# Mutations in a minibinder designed against a YlxR domain-containing protein

The target was a YlxR domain-containing protein from Actinomycetes.

Target sequence: MRRHGKLEYGGQAAPLRTCVGCRIRTVKSELLRLVVVEGRVVPDPLGRLPGRGASLHPTLRCLELAERRRAFPRAFRVTGPLDATPVRAHLEGLDAD

Starting binder sequence: SEEERREIYRLLRILFYEYPDEAYDAMDELFEEEGIEPPEGGFKMSFEEWIEYFRGDPELGRKLIEKFIRNNQ

Structure prediction before any mutation:
Amino acid sequence: MRRHGKLEYGGQAAPLRTCVGCRIRTVKSELLRLVVVEGRVVPDPLGRLPGRGASLHPTLRCLELAERRRAFPRAFRVTGPLDATPVRAHLEGLDAD
Amino acid sequence: SEEERREIYRLLRILFYEYPDEAYDAMDELFEEEGIEPPEGGFKMSFEEWIEYFRGDPELGRKLIEKFIRNNQ
């Protein structure tokens, strides 16, 4: 429902999202989308998985910041601990290139 | 009206399927502003379940769409 009562979509502006680790607003395309599947935080690099998403710079530093700040349960609006092992494995794979 | 409800349904589908993260942001803000408790188990709801939730309350659905637009101008 943009400007004329219609939803604006397909716009080419670079949307901003906040990294849950370092909390800096960053162009969405530079961030890794994360979702929760069965108590695990999993990477969603194609942005196609359903559910609430969180955004993270694809670096181990930002992952460690998010874990230290206990950012994942808050970001996903869930109770209880979440297992971020899938994200760590994904990021470590990037570093091993 | 039925015409309004059809338009709300069409827009909700665009929000959730094309802009899921922005839709969740708008939804969180809407629930807080209106003082509404999210439905039980909302973090696990599919896009279709959320769309049906708002179709059942068209005024709230309209407010979600307006919030989304305001947030993403």

All structures and binding outcomes described here were computed, and none was measured.

1. The first candidate carried L11I/I14A/E22W, altering binder helices 1 and 2. Its parent, the starting design, could not be placed reliably on the target, so the original residues had no assignable contacts. The combination was predicted to be deleterious and was discarded. The candidate also lacked a dependable pose, leaving the decline without a structural explanation.

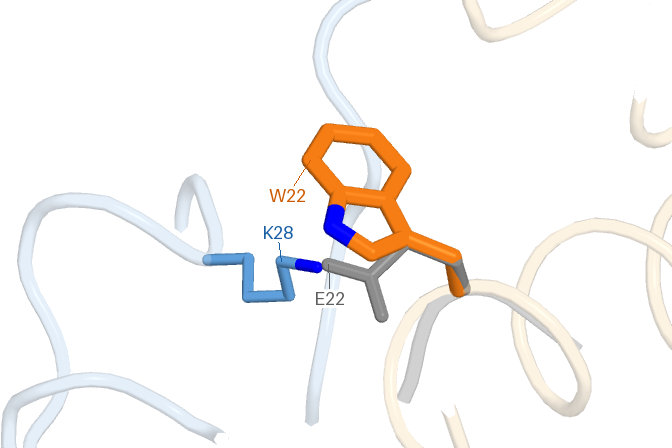
The E22W site near target Lys28, with old side chains in gray, new ones in orange and target residues in blue. The close-ups each come from a single predicted structure, whose polar contacts are dashed; the description keeps to bonds found in a majority of the models.

2. I65L/F68L exchanged hydrophobic residues in helix 4, neither with a known partner on the target. The predicted effect was neutral, and the parent was retained. The binding mode remained undefined.

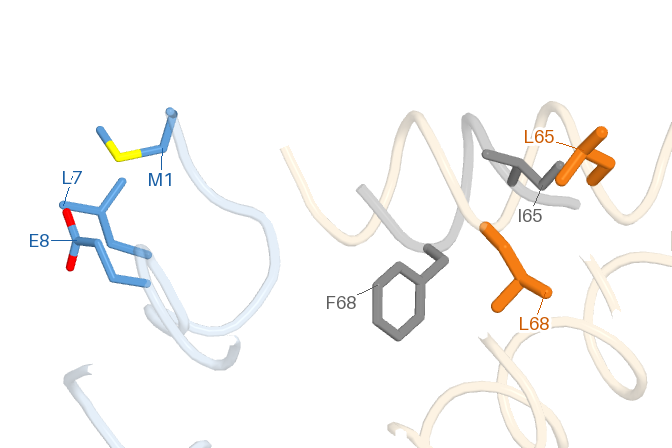
I65L/F68L with target Met1, Leu7 and Glu8.

3. Y19R/D28N put a positive charge in the loop before helix 2 and removed a negative one from the helix itself. Neither original residue had established contacts. The pair was predicted to be deleterious and was dropped. No reliable pose emerged, although a more positive binder would plausibly be a poorer match for this arginine-rich target.

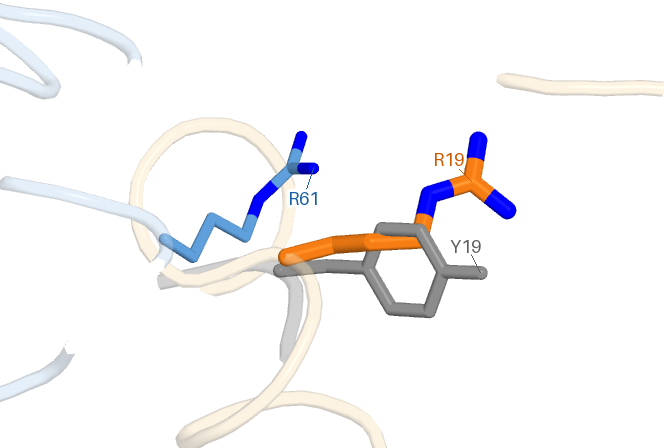
Y19R with target Arg61.

4. Y24I/D25E/D28I changed one face of helix 2, whose partners were likewise unknown. The prediction was deleterious, and the parent stood. With the complex still unsettled, the effects of losing a ring, lengthening one acid and removing another could not be separated.

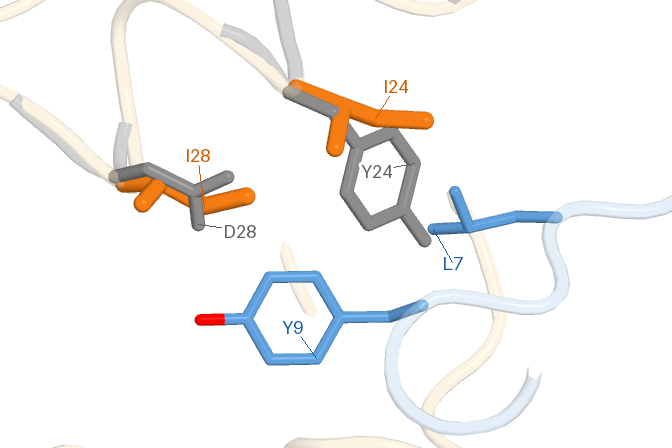
Y24I/D28I with target Leu7 and Tyr9.

5. Y17K/S46T replaced a tyrosine in helix 1 and a serine in the loop before helix 3, again without known contacts. This candidate was predicted to be strongly beneficial and became the parent. A credible pose now appeared, with acidic residues of binder helix 2 facing basic target residues and the loop lying against target Val36, Val78 and the Pro50 to Arg52 segment. Yet Lys17 made no persistent contact, and Thr46 only grazed target Pro50. The gain may have been indirect, perhaps through the conformation of the binder, and neither mutation could be credited alone.

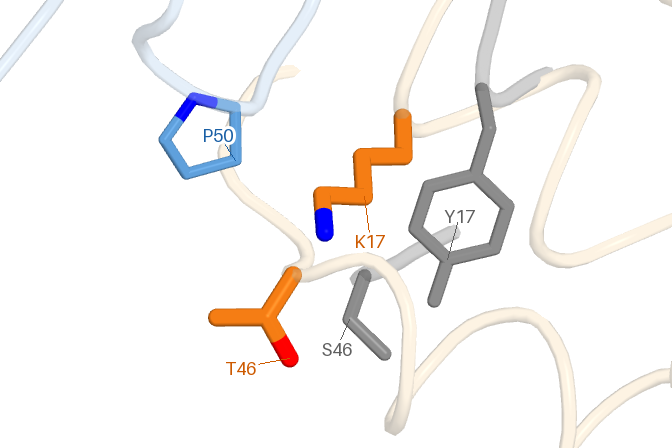
Y17K/S46T with target Pro50.

6. D21A/Q73M altered helix 2 and the binder's C-terminus. Asp21 had packed against target Lys28 and formed salt bridges with Lys28 and Arg33, whereas Gln73 had only brushed the target's N-terminal residues. The pair was predicted to be strongly deleterious and was rejected. The pose became uncertain. Alanine cannot pair with basic side chains, so the loss of the Asp21 carboxylate was the likelier cause.

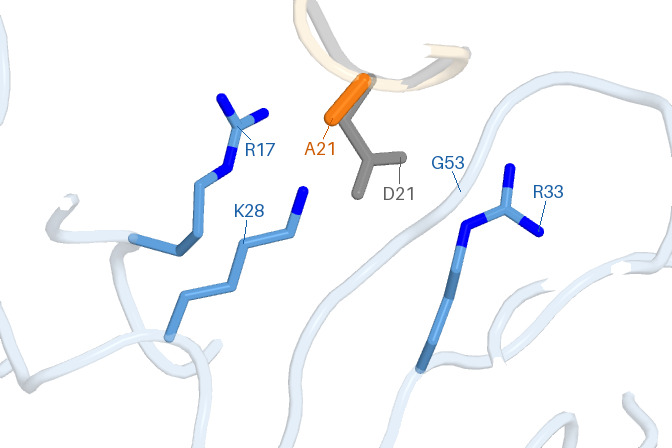
D21A with target Arg17, Lys28, Arg33 and Gly53.

7. D28S/F43L involved both helix 2 and the loop. Asp28 had formed salt bridges with target Arg52 and Arg77. Phe43 had rested on target Val36 and Val78 while sharing a backbone hydrogen bond with Arg52. A strongly deleterious effect was predicted, and the parent was kept. The candidate had no dependable placement. Serine gave up the charge pairing and leucine offered less surface to the valines, so either could have contributed.

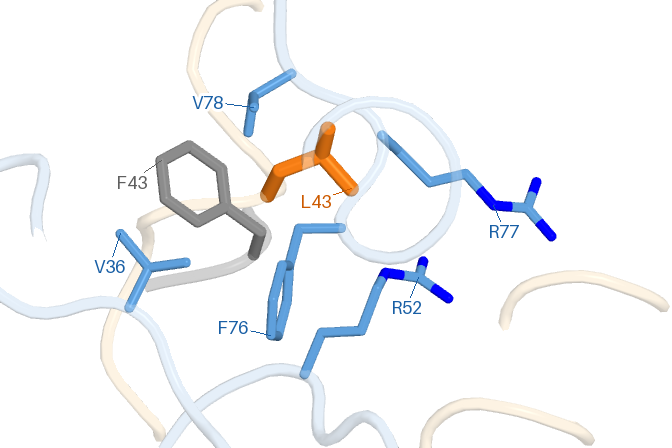
F43L with target Val36, Arg52, Phe76, Arg77 and Val78.

8. In D25Q/T46R/Q73E, the helix 2 residue Asp25 had been salt-bridged to target Arg17, while Thr46 and Gln73 had lightly touched Pro50 and the target's N-terminus, respectively. The set was predicted to be strongly deleterious, with no trustworthy pose, and was abandoned. Neutralizing Asp25 probably weakened the pairing with Arg17, and an arginine at position 46 may have been unwelcome near so basic a surface.

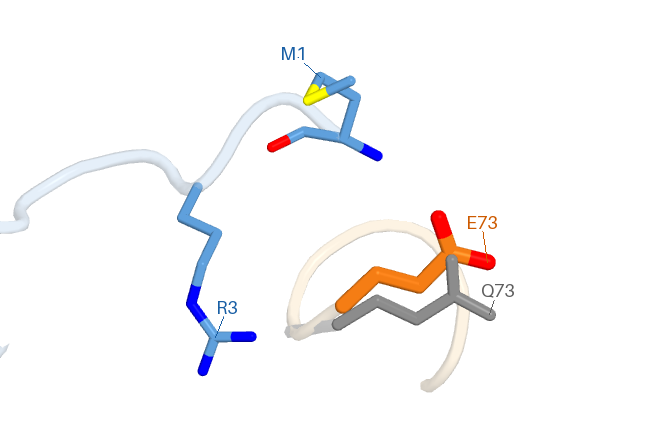
Q73E with target Met1 and Arg3.

9. F43N/K44F shifted the loop's aromatic residue along by one position. Phe43 had covered target Val36 and Val78, and Lys44 had made only glancing contact with Val36 and Gly51. The change was predicted to be beneficial and was carried forward. Phe44 took over the packing on both valines. Asn43 preserved the backbone hydrogen bond to target Arg52, added further hydrogen bonding to it and packed against it. The mutations seemed to divide the work, with an amide serving the arginine and a ring covering the nonpolar patch. Removal of the lysine's positive charge may also have helped.

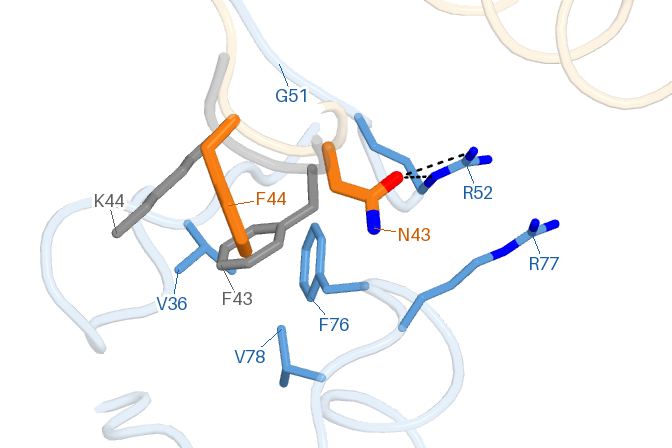
F43N/K44F with target Val36, Gly51, Arg52, Phe76, Arg77 and Val78.

10. P20L/Y24R/N43W replaced Pro20, which had packed on target Arg33 from the start of helix 2, Tyr24, which had lain on Gly51 and Arg52, and Asn43, the loop's hydrogen-bonding partner for Arg52. The predicted outcome was strongly deleterious, and the mutations were not kept. No clear pose survived. Arginine at position 24 would have put like charges together, tryptophan lacked the asparagine's amide, and losing proline may have altered the start of the helix. Their individual shares were unknown.

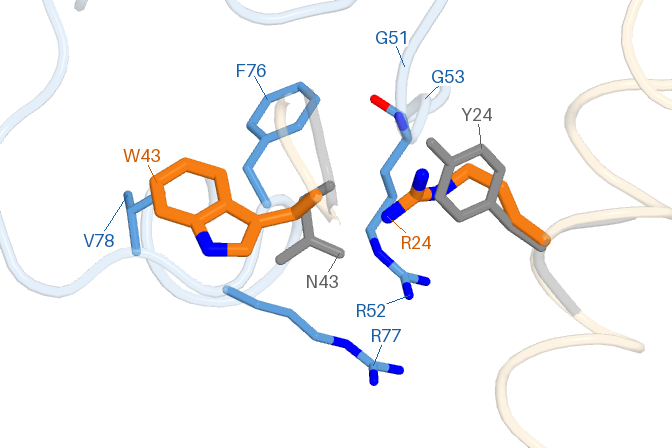
Y24R/N43W with target Gly51, Arg52, Gly53, Phe76, Arg77 and Val78.

11. D21H/N43L changed the aspartate that bridged target Lys28 and Arg33 and the asparagine that engaged Arg52. This pair was predicted to be strongly deleterious, so the parent remained. The candidate could not be positioned with confidence. Histidine, like alanine before it, supplied no negative charge at position 21, and the leucine side chain could form no hydrogen bond. Both losses were plausible causes.

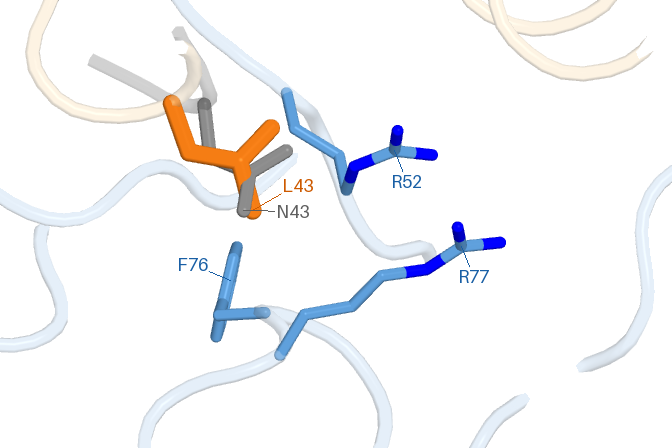
N43L with target Arg52, Phe76 and Arg77.

12. M45F/E49Q altered a loop methionine that had skimmed target Pro50 and Gly51, and a helix 3 glutamate with no lasting target contact. The candidate was predicted to be beneficial and became the new parent. Phe45 touched the same residues just as lightly, and Gln49 stayed out of the interface. The contacts therefore did not explain the gain, although a more rigid side chain might have steadied the loop.

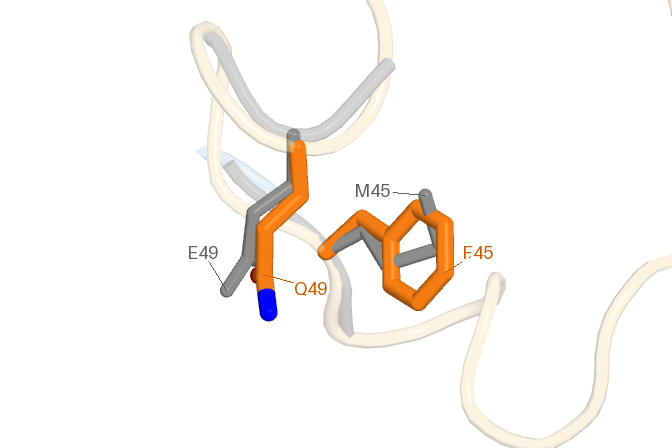
M45F/E49Q, with no target residue close enough to be drawn.

13. L15I/L64F replaced leucines in helices 1 and 4, neither of which had consistently touched the target. Together they were predicted to be neutral and were not adopted. The new residues also stayed clear of the target, suggesting that the binder tolerated these hydrophobic exchanges away from the interface.

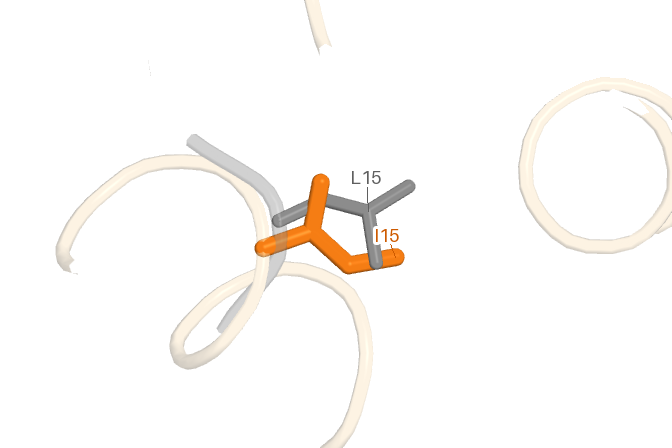
L15I, with no target residue close enough to be drawn.

14. E22Y/Y24T returned to helix 2, where Glu22 had formed salt bridges with target Arg17 and Lys28, and Tyr24 had packed on Gly51 and Arg52. The prediction was strongly deleterious, and the candidate was set aside. Its pose was unreliable. Tyrosine could not replace the charge at position 22, and threonine was probably too small to cover the surface that the ring at position 24 had occupied.

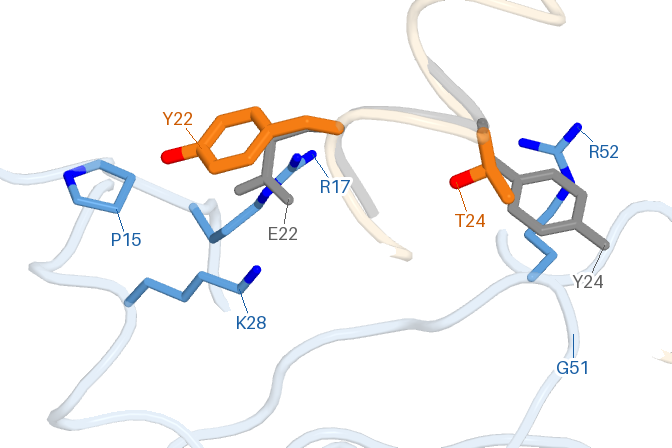
E22Y/Y24T with target Pro15, Arg17, Lys28, Gly51 and Arg52.

15. D21E/Y24T/F44L lengthened the acid paired with target Lys28 and Arg33, and replaced the rings that had lain on Gly51 and Arg52 (Tyr24) and on Val36 and Val78 (Phe44). The combination was predicted to be strongly deleterious and was discarded. No convincing pose remained. Reduced aromatic packing was a likely reason, particularly as Y24T had also appeared in the preceding candidate. Whether glutamate alone could serve at position 21 was left open.

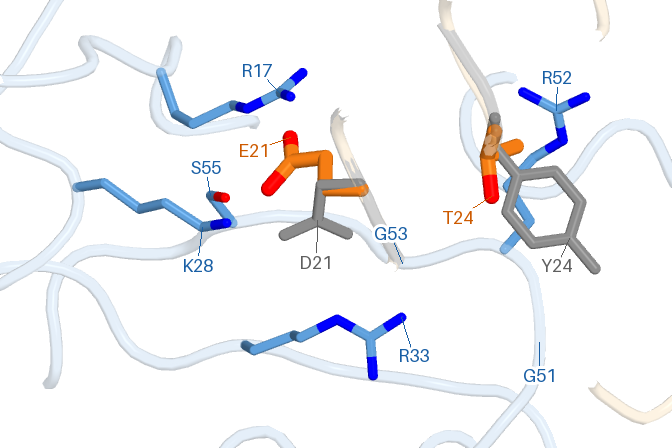
D21E/Y24T with target Arg17, Lys28, Arg33, Gly51, Arg52, Gly53 and Ser55.

16. L15I/G42S/F47A changed Leu15 in helix 1 and Gly42 in the loop, both without steady target contacts, and Phe47 in helix 3, which had packed on target Pro50. The set was predicted to be beneficial and was kept. None of the new residues held a contact with the target, but other binder residues gained some. Asp21 now packed on target Arg17, Asn43 hydrogen-bonded to the backbone of Arg77, and Phe45 formed a backbone hydrogen bond with Gly51. Removing the bulky ring or restricting the flexible glycine may have let the loop settle closer. L15I had been part of a neutral pair earlier, but no mutation here was tested alone.

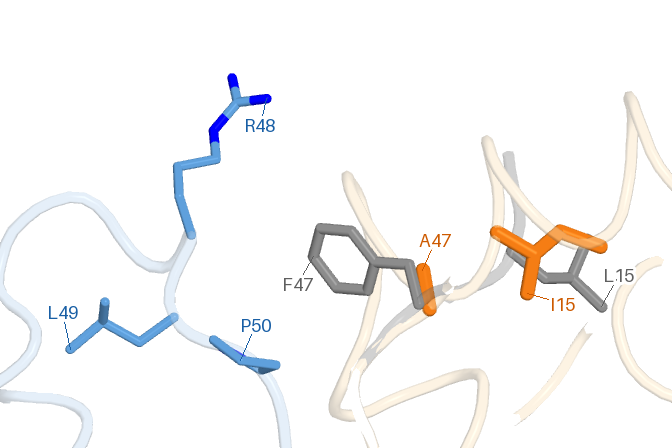
L15I/F47A with target Arg48, Leu49 and Pro50.

This last candidate was the best overall. It carried L15I/Y17K/G42S/F43N/K44F/M45F/S46T/F47A/E49Q, had a confidently modelled interface and was predicted to be a large improvement on the starting design.

Final binder sequence: SEEERREIYRLLRIIFKEYPDEAYDAMDELFEEEGIEPPEGSNFFTAEQWIEYFRGDPELGRKLIEKFIRNNQ

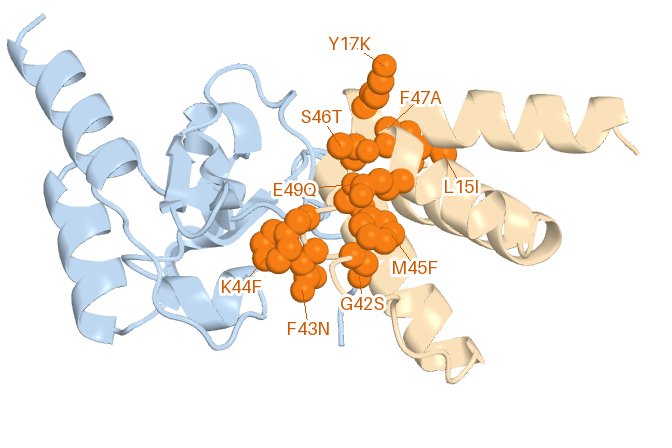
The final complex, with the target in pale blue, the binder in pale orange and side chains that differ from the start as orange spheres.

Against this target, the predictions favored an acidic helix face beside a closely fitting loop. On binder helix 2, Asp21 paired with target Lys28 and Arg33, Glu22 with Lys28, Asp25 with Arg17, and Asp28 with Arg52 and Arg77. Pro20 packed on target Arg33, and the ring of Tyr24 covered Gly51 and Arg52. In the binder's loop, the preferred arrangement was a small amide at position 43 for target Arg52 and the Arg77 backbone, and an aromatic ring at position 44 for Val36 and Val78. The backbone of Phe45 bonded to target Gly51, and Thr46 packed on Pro50, while a large side chain at position 47 was dispensable.

The predictions disfavored candidates that neutralized the interface acids, added arginine at position 24 or 46, replaced the ring at position 24 or 44, or put leucine or tryptophan at position 43. Because every candidate combined mutations, these preferences remain inferences about individual positions.